A small protein that is to hold on to the sulfurtransferase complex subunit TusB faces a mixed surface, where aliphatic and aromatic side chains lie among polar and charged ones. It must cover the nonpolar groups without crowding them, while leaving the polar groups with partners or with access to water.

The TusB target sequence, possibly a single domain, was: MTLHLLSRMIETREVAALLNATLRPGDTCLFIQSGVYLAVNNRFGELFSSPVSETVNFRALADHVSARGLSDLLAPKIHTIDYTEFVTLSAENDKCITW

The starting design, an 89-residue minibinder, was: SKSMKEKYIIAIRRLVDNNIPEMLNAALRSIAKEGDIDEEILKELEKLLEVQKDKVEYYKKIGSPHPDVEEIYRSLKDFIEEVKKRISN

This is the structural model for those sequences.
């Protein structure tokens, strides 16, 4: 399974389409840094509208979310994780792709 | 099952390989907090530093310095130097 690190805003439709085409069932998308803005309700729904997204795990690093004041704005599917959970998540996935 | 030290090394390697300098210092500090960094961990970090040095020199050679690659190099170097001072004392 693949860990997808979303570390910055996705500003082009080409990158968004490539991300959605690359997702596989059981993959995890982790929002970190400025990428946590993609986890906000309206933007999240726009970015992850494909059927495969229903089989993907969505996580956001809690410290990065709270640092930006976004804790109450996350889409319902987003679960926050701490740094220890990131370390475990990183070790459990065979591949890691940054977007 | 993997030890916590092994998991932190995998996480650090992921951050280095994916050019994510902002999380690297937090990951390095977490290894230090989980216990003393031993010679095995230091050896792995030094391998990463050597590879990272080659990346920095490559981007400089082609005239396109890469700030994230350079920041990762500096973070690894500074941390390794700090660890070596602790072991020496």
């Amino acid at each position: 399974m693949t860990l997808h690190l979303l570390s910055r805003m996705i500003e082009t439709r080409e990158v968004a389409a490539l991300l959605n085409a690359t997702l596989r069932p059981g993959d995890t998308c982790l929002f970190i840094q400025s990428g946590v803005y993609l986890a906000v309700n309206n933007r999240f729904g726009e970015l992850f509208s494909s059927p495969v997204s229903e089989t993907v795990n969505f996580r956001a690093l809690a410290d990065h979310v709270s640092a930006r004041g976004l804790s109450d704005l996350l889409a319902p599917k987003i679960h926050t994780i701490d740094y220890t959970e990131f370390v475990t998540l990183s070790a459990e996935n065979d591949k890691c792709i940054t977007w | 099952s993997k030890s916590m030290k092994e998991k932190y090394i995998i996480a650090i390697r992921r951050l280095v390989d994916n050019n994510i300098p902002e999380m690297l210092n937090a990951a390095l500090r977490s290894i230090a907090k989980e216990g003393d960094i031993d010679e095995e961990i230091l050896k792995e970090l030094e391998k990463l530093l050597e590879v990272q040095k080659d990346k920095v020199e490559y981007y400089k050679k082609i005239g396109s310095p890469h700030p994230d690659v350079e920041e990762i190099y500096r973070s690894l170097k500074d941390f390794i130097e700090e660890v070596k001072k602790r072991i020496s004392n």

All structures and binding effects described here were predicted by computation, and none was measured. At each step, a script made one or more changes to the current lead, and the variant was compared with that lead. The first lead was the starting design, which could not be placed reliably on TusB.

## Step 1: Positions 7 and 18

The predicted effect of K7I+N18D was negative. In the binder's first helix, a flexible cation became a branched hydrocarbon and a neutral amide became an acid. Neither design had a dependable binding geometry, so no contact could account for the decline. The starting design remained the lead.

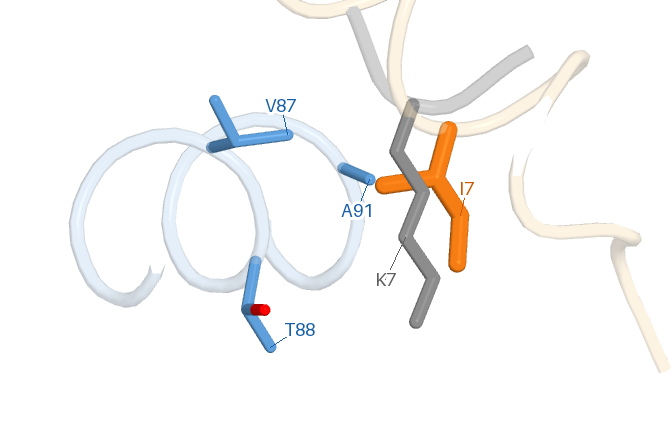
K7I near target Val87, Thr88 and Ala91, with the old side chain in gray, the new one in orange and target residues in blue. Here and below, any dashes link polar atoms that lie close in one sampled model; only those that persist from model to model count as bonds in the text.

## Step 2: Positions 8 and 20

Y8K+I20L left the score about level. The variant did show modelled contacts: binder Lys8, in the first helix, lay against target Val87, and Leu20, in the following loop, met target Ile32. These brought no clear advantage, and neither change was kept.

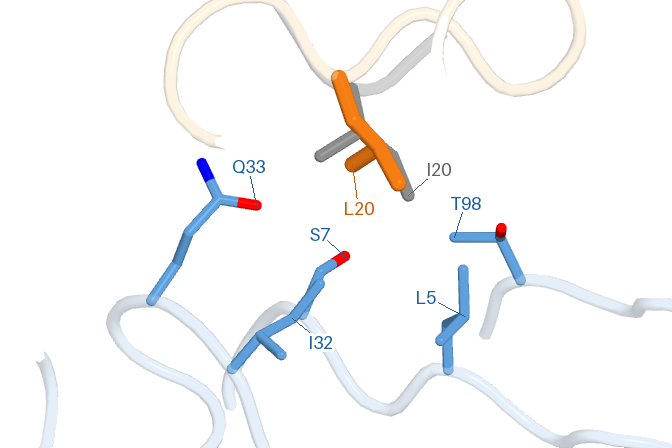
I20L with target Leu5, Ser7, Ile32, Gln33 and Thr98.

## Step 3: Position 10

I10R was expected to hurt binding. It put a long, charged side chain in place of a nonpolar one in the first helix. The binder's position was uncertain both before and after, leaving the cause unknown, and the change was dropped.

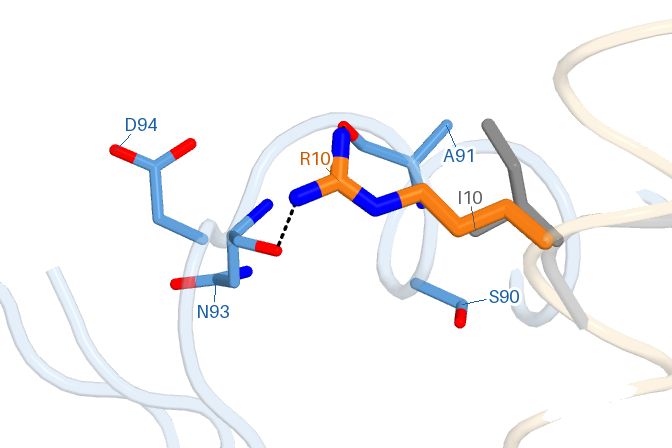
I10R with target Ser90, Ala91, Asn93 and Asp94.

## Step 4: Positions 18 and 23

The pair N18Q+M23Q was inferior by the score. It lengthened an amide in the first helix and replaced a nonpolar thioether in the second with a polar amide. No credible interface emerged to show which mattered, and both changes were discarded.

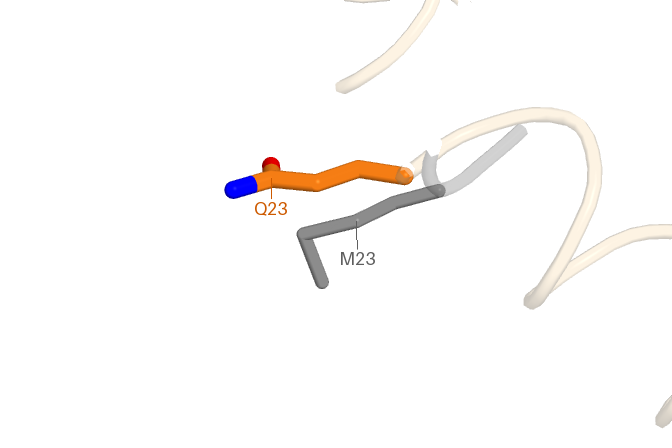
M23Q, with the old binder laid onto the new pose and no target residue near enough to be drawn.

## Step 5: Position 11

For A11I, the predicted effect was negative. Isoleucine added bulk to the first helix and, being branched close to the backbone, is less suited to helices than alanine. That may have contributed, although there were no trustworthy contacts to examine. Ala11 stayed.

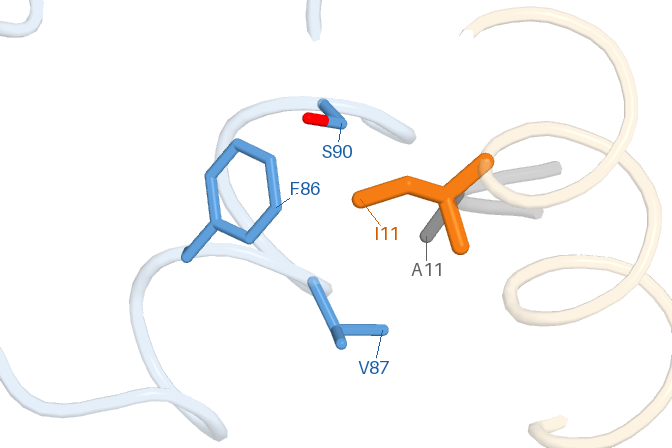
A11I with target Phe86, Val87 and Ser90.

## Step 6: Positions 7, 11 and 22

K7G+A11Q+E22R was expected to hurt. The first helix received a flexible glycine and a larger polar residue, while a charge was reversed in the second. The model still could not settle the binder on TusB, so the three effects could not be separated. The lead was unchanged.

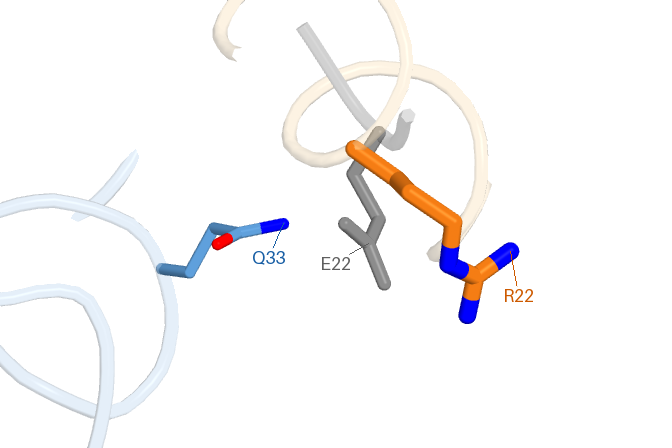
E22R beside target Gln33.

## Step 7: Position 26

A26G was far superior by the score. Removing a single methyl group from the second helix turned an uncertain arrangement into a defined interface, in which Gly26 only grazed target Tyr83. Glycine usually destabilizes a helix, so a plausible reading was that the missing methyl let this helix approach the aromatic ring more closely.

In this arrangement, binder Ala11 rested against target Phe86 and Val87, and Leu15 against Phe86. Binder Glu22 formed a salt bridge with target Arg68. The A26G variant became the current lead.

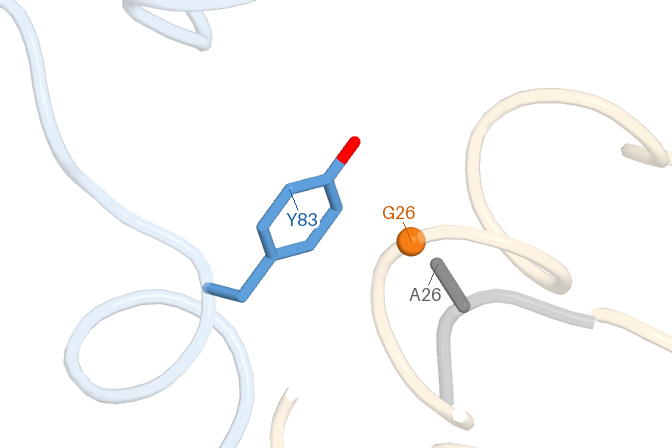
A26G beside target Tyr83.

## Step 8: Position 2

The predicted effect of K2F was neutral. Lys2, in the loop at the binder's amino terminus, had only brushed target Ala91, and phenylalanine did the same. An aromatic ring apparently found little to cover at this edge of the site, and it was not adopted.

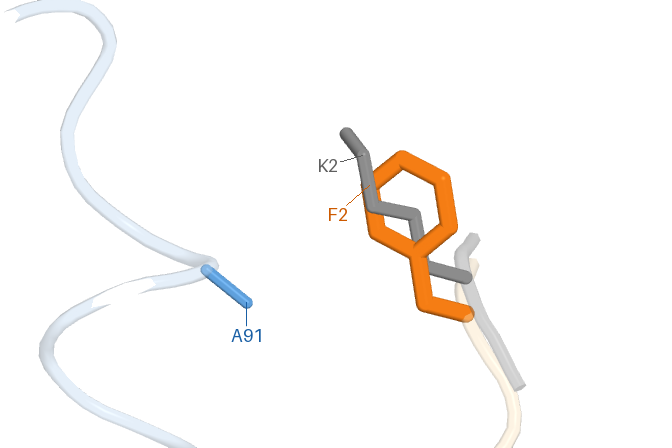
K2F near target Ala91.

## Step 9: Position 8

With Y8L, the score hardly moved. Tyr8 in the first helix had lain firmly against target Val87, whereas the smaller leucine made only a marginal contact. Together with the level result for the lysine-containing variant in step 2, this suggested that the position was tolerant. The lead kept Tyr8.

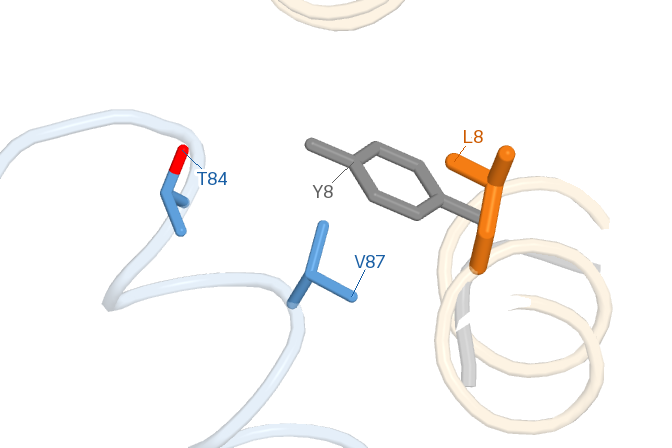
Y8L with target Thr84 and Val87.

## Step 10: Positions 15, 21 and 22

L15M+P21A+E22Q had a strongly negative predicted effect, and the binder lost its defined placement. In the lead, Leu15 of the first helix had contacted target Phe86, while Pro21 at the start of the second helix had skimmed target Gln33. Binder Glu22 had lain against Gln33 and His64, with a backbone hydrogen bond to Gln33 and the salt bridge to Arg68.

Glutamine cannot supply the charge for that bridge, and both methionine and alanine are more flexible than the residues they replaced. Any of these differences could have contributed, and all three changes were rejected.

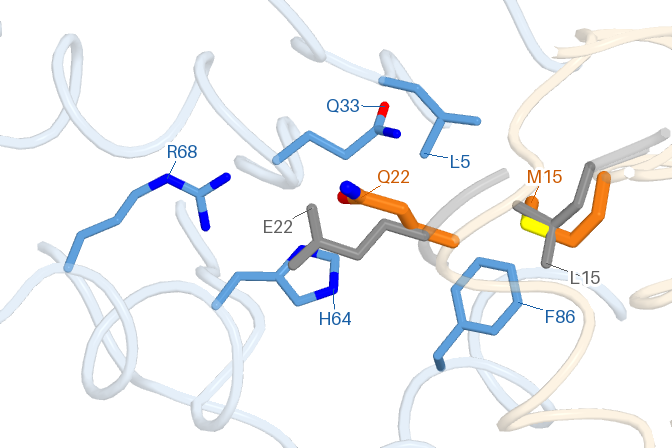
E22Q and L15M with target Leu5, Gln33, His64, Arg68 and Phe86.

## Step 11: Positions 11 and 27

A11L+A27V was expected to hurt badly. Ala11 in the first helix had fitted against target Phe86 and Val87, and Ala27 in the second had lightly touched target Tyr83. With both enlarged, no reliable complex was obtained. Crowding along this target helix was a possible cause, but the step could not assign it to either residue. The A26G design stayed in place.

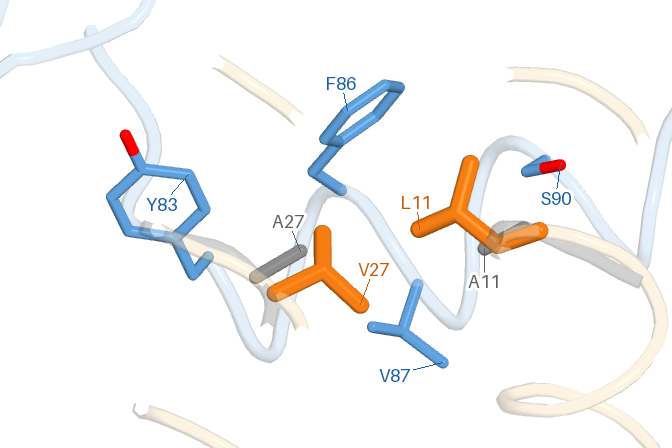
A11L and A27V with target Tyr83, Phe86, Val87 and Ser90.

## Step 12: Positions 14 and 18

By the score, R14E+N18S was far inferior. Arg14 in the first helix had hydrogen-bonded to the backbone of target Ser90, Asn93 and Asp94 and had leaned on Cys96. Glutamate retained only a bond to Ser90. Binder Asn18 had both contacted and hydrogen-bonded to target Thr98, which the shorter serine scarcely reached.

Elsewhere, Ala11 lost target Phe86 and Ile20 lost target Ile32. Glu22 exchanged its backbone bond to Gln33 for other hydrogen bonds to Gln33 and His64, and Ile10 reached target Ala91. An acid near backbone carbonyls and Asp94 may have been poorly matched, though its effect was not isolated. Neither change was retained.

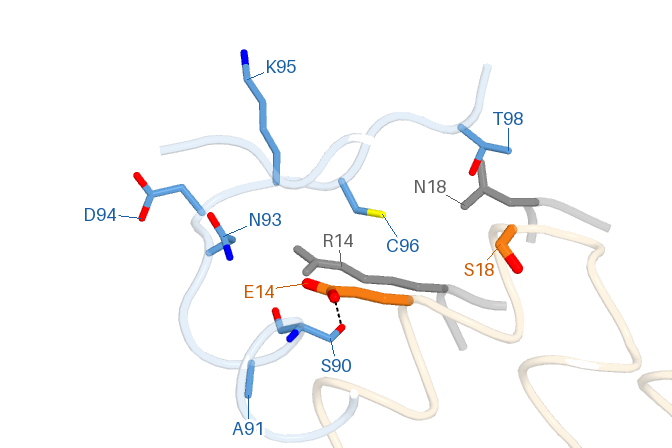
R14E and N18S with target Ser90, Asn93, Asp94, Cys96 and Thr98.

## Step 13: Positions 14 and 27

R14H+A27V had a strongly positive predicted effect. His14 gave up the arginine's bonds to the target backbone, but stayed against Cys96 and formed a hydrogen bond to Thr98, while binder Asn18 lost its own bond to that residue. In the second helix, Val27 reached target Phe86 and Val87, where alanine had just skirted Tyr83. Binder Ile20 shifted from target Ile32 to Thr98, and Ser30 traded contact with Tyr83 for a hydrogen bond to Thr84.

Valine plausibly filled nonpolar space, and histidine offered a compact ring that could still hydrogen-bond, but the credit could not be divided. The result showed that Arg14's bonds were dispensable and that Val27 could be accommodated, which cast suspicion on Leu11, alone or beside valine, in step 11. Both changes joined A26G in the current lead.

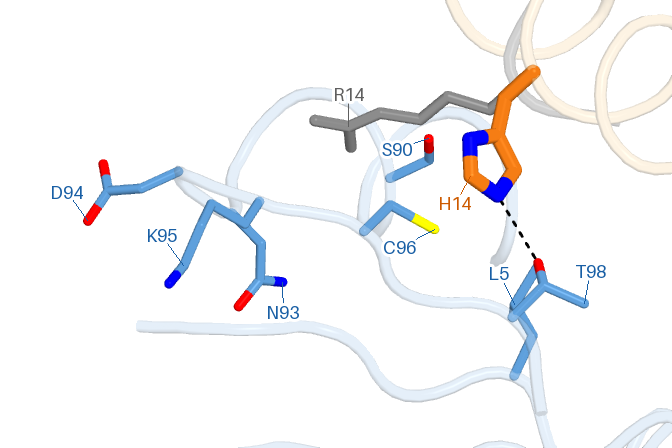
R14H with target Leu5, Ser90, Asn93, Asp94, Cys96 and Thr98.

## Step 14: Positions 11, 23 and 54

The combination A11L+M23T+D54G was far inferior by the score. Leu11 added target Ser90 to alanine's contacts, but binder Leu15 lost Phe86. Met23 in the second helix had spanned target Ile32, Leu61, His64, Tyr83 and Phe86. The shorter threonine let go of Leu61 and Tyr83, while adding a hydrogen bond to Gln33 alongside the existing backbone one. Binder Val27 moved from Val87 toward Tyr83, and Ser30 lost its bond to Thr84.

Position 54, in the third helix, had no persistent target contact in either form, though glycine there may have weakened the fold. None of the changes was carried forward.

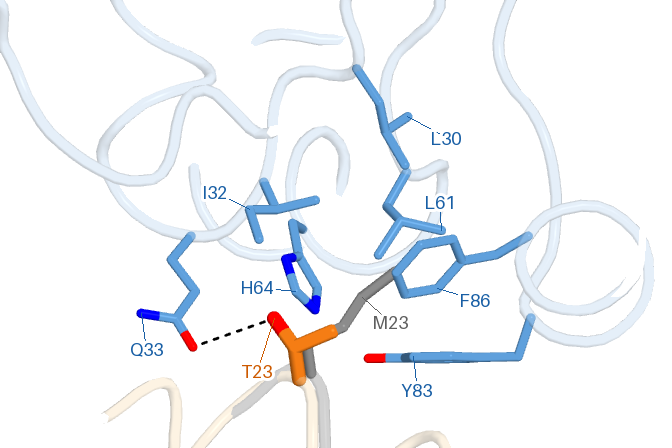
M23T with target Leu30, Ile32, Gln33, Leu61, His64, Tyr83 and Phe86.

## Step 15: Positions 10 and 11

I10R+A11L was expected to hurt. Ile10 had made no lasting contact, and arginine gained only glancing ones with target Ser90, Ala91 and Asn93. Leu11 again met target Phe86, Val87 and Ser90, and again binder Leu15 lost Phe86, suggesting that the two leucines competed for the ring. Since I10R had also been unfavorable alone, either change might have been responsible. The lead stood.

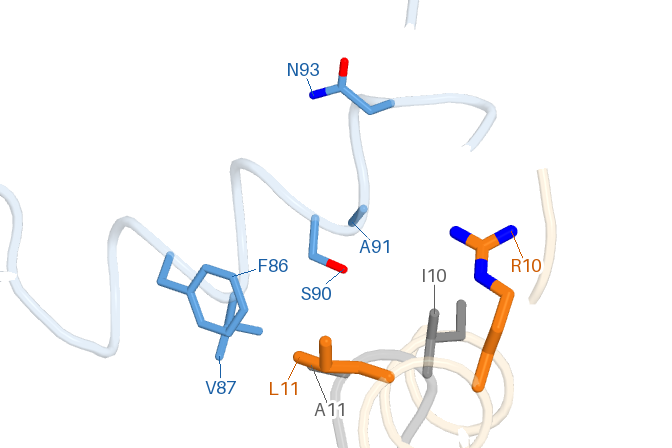
A11L and I10R with target Phe86, Val87, Ser90, Ala91 and Asn93.

## Step 16: Positions 20, 36 and 73

I20L+D36L+Y73E was superior by the score. In the loop between the first two helices, Leu20 kept isoleucine's contacts with target Gln33 and Thr98 and added Ile32, perhaps because leucine branches farther from the backbone. Binder Ala11 meanwhile lost target Val87.

Position 36, in a loop, and position 73, in the fourth helix, had no stable contact with TusB before or after. Leu20 thus offered the most direct explanation, but indirect effects of the other two remained possible, particularly as I20L had brought no gain when paired with Y8K in step 2. All three changes entered the current lead.

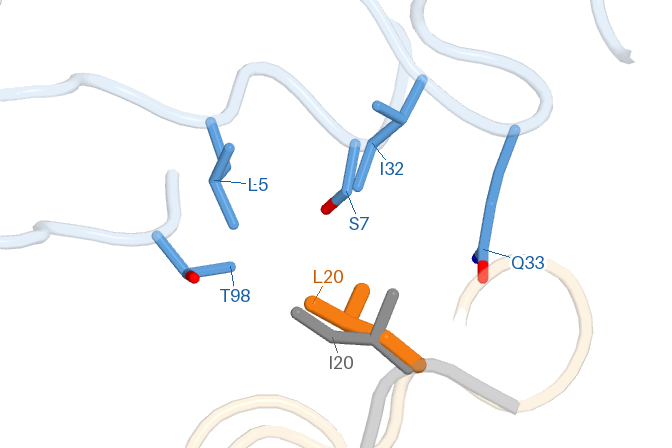
I20L with target Leu5, Ser7, Ile32, Gln33 and Thr98.

## Step 17: Positions 11 and 23

A11L+M23T was expected neither to help nor to hurt appreciably. Leu11 extended from target Phe86 to Val87 and Ser90. Thr23 kept His64, Phe86 and the backbone bond to Gln33 and gained another bond to Gln33, but gave up Ile32, Leu61 and Tyr83. Binder Val27 picked up Tyr83, while Leu15 lost Phe86, Leu20 lost Thr98 and Tyr8 lost its hydrogen bond to Thr84.

Gains and losses apparently balanced. The same pair had fared far worse in step 14, a difference that could reflect either D54G or the altered lead. The pair was not taken up.

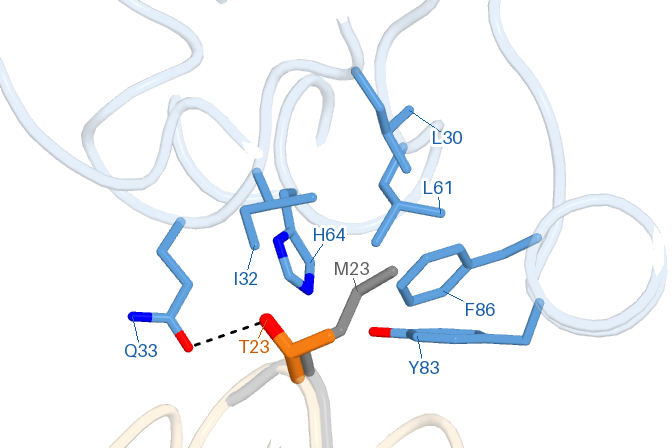
M23T with target Leu30, Ile32, Gln33, Leu61, His64, Tyr83 and Phe86.

## Step 18: Positions 7 and 34

K7A+E34K made little difference to the score. Lys7 in the first helix had rested against target Ala91, whereas alanine made only faint contact with Val87 and Ala91. In the second helix, Lys34 lay more fully against target Thr84 than glutamate had. These peripheral shifts may have offset each other, and the lead was retained.

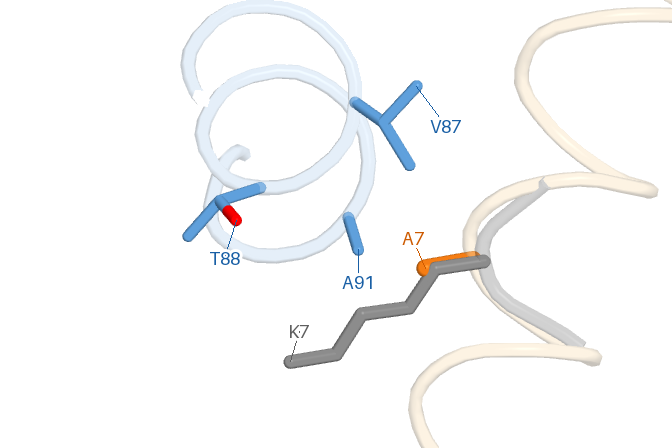
K7A with target Val87, Thr88 and Ala91.

## The resulting design

The best design overall was the lead from step 16, carrying R14H+I20L+A26G+A27V+D36L+Y73E. It was far superior to the starting design by the score, and its interface was predicted with confidence.

Its sequence was: SKSMKEKYIIAIRHLVDNNLPEMLNGVLRSIAKEGLIDEEILKELEKLLEVQKDKVEYYKKIGSPHPDVEEIERSLKDFIEEVKKRISN

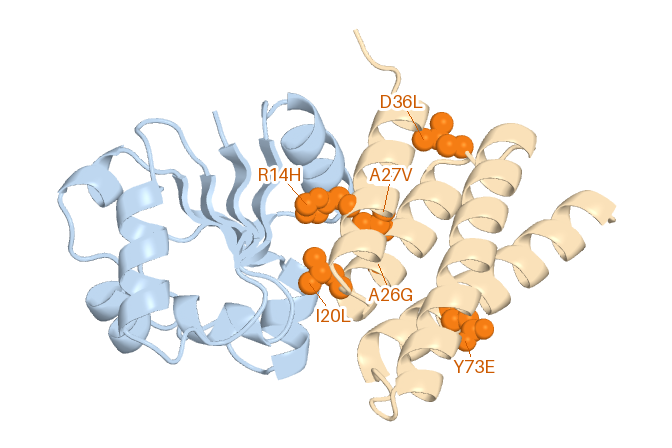
The whole final complex, with the target in pale blue, the binder in pale orange and side chains that differ from the start as orange spheres.

## What TusB asks of a binder

The predictions favored nonpolar coverage of target Phe86 and its neighbors by the binder's first two helices. Ala11, Leu15, Met23 and Val27 converged on that ring, with Val27 also reaching Val87. A long, flexible side chain at position 23 covered the most surface, although threonine was tolerated in one combination. Leucine at position 20 linked target Ile32, Gln33 and Thr98. Leaving room also seemed to matter: glycine at position 26, beside target Tyr83, was the only change shown to give a large gain by itself.

Around this center, the favored design placed a compact hydrogen-bonding ring, His14, at target Cys96 and Thr98, with Asn18 also against Thr98. An acid, Glu22, paired with target Arg68, and the hydroxyl-bearing Tyr8 and Ser30 bonded to Thr84. These polar contacts were not tested individually, and positions 2, 7, 8 and 34 appeared relatively forgiving.

The predictions argued against arginine at position 10 and against enlarging Ala11, which never accompanied an improvement. Variants that removed the acid at position 22, or introduced one at position 14 or 18, were also disfavored, though always in company with other changes.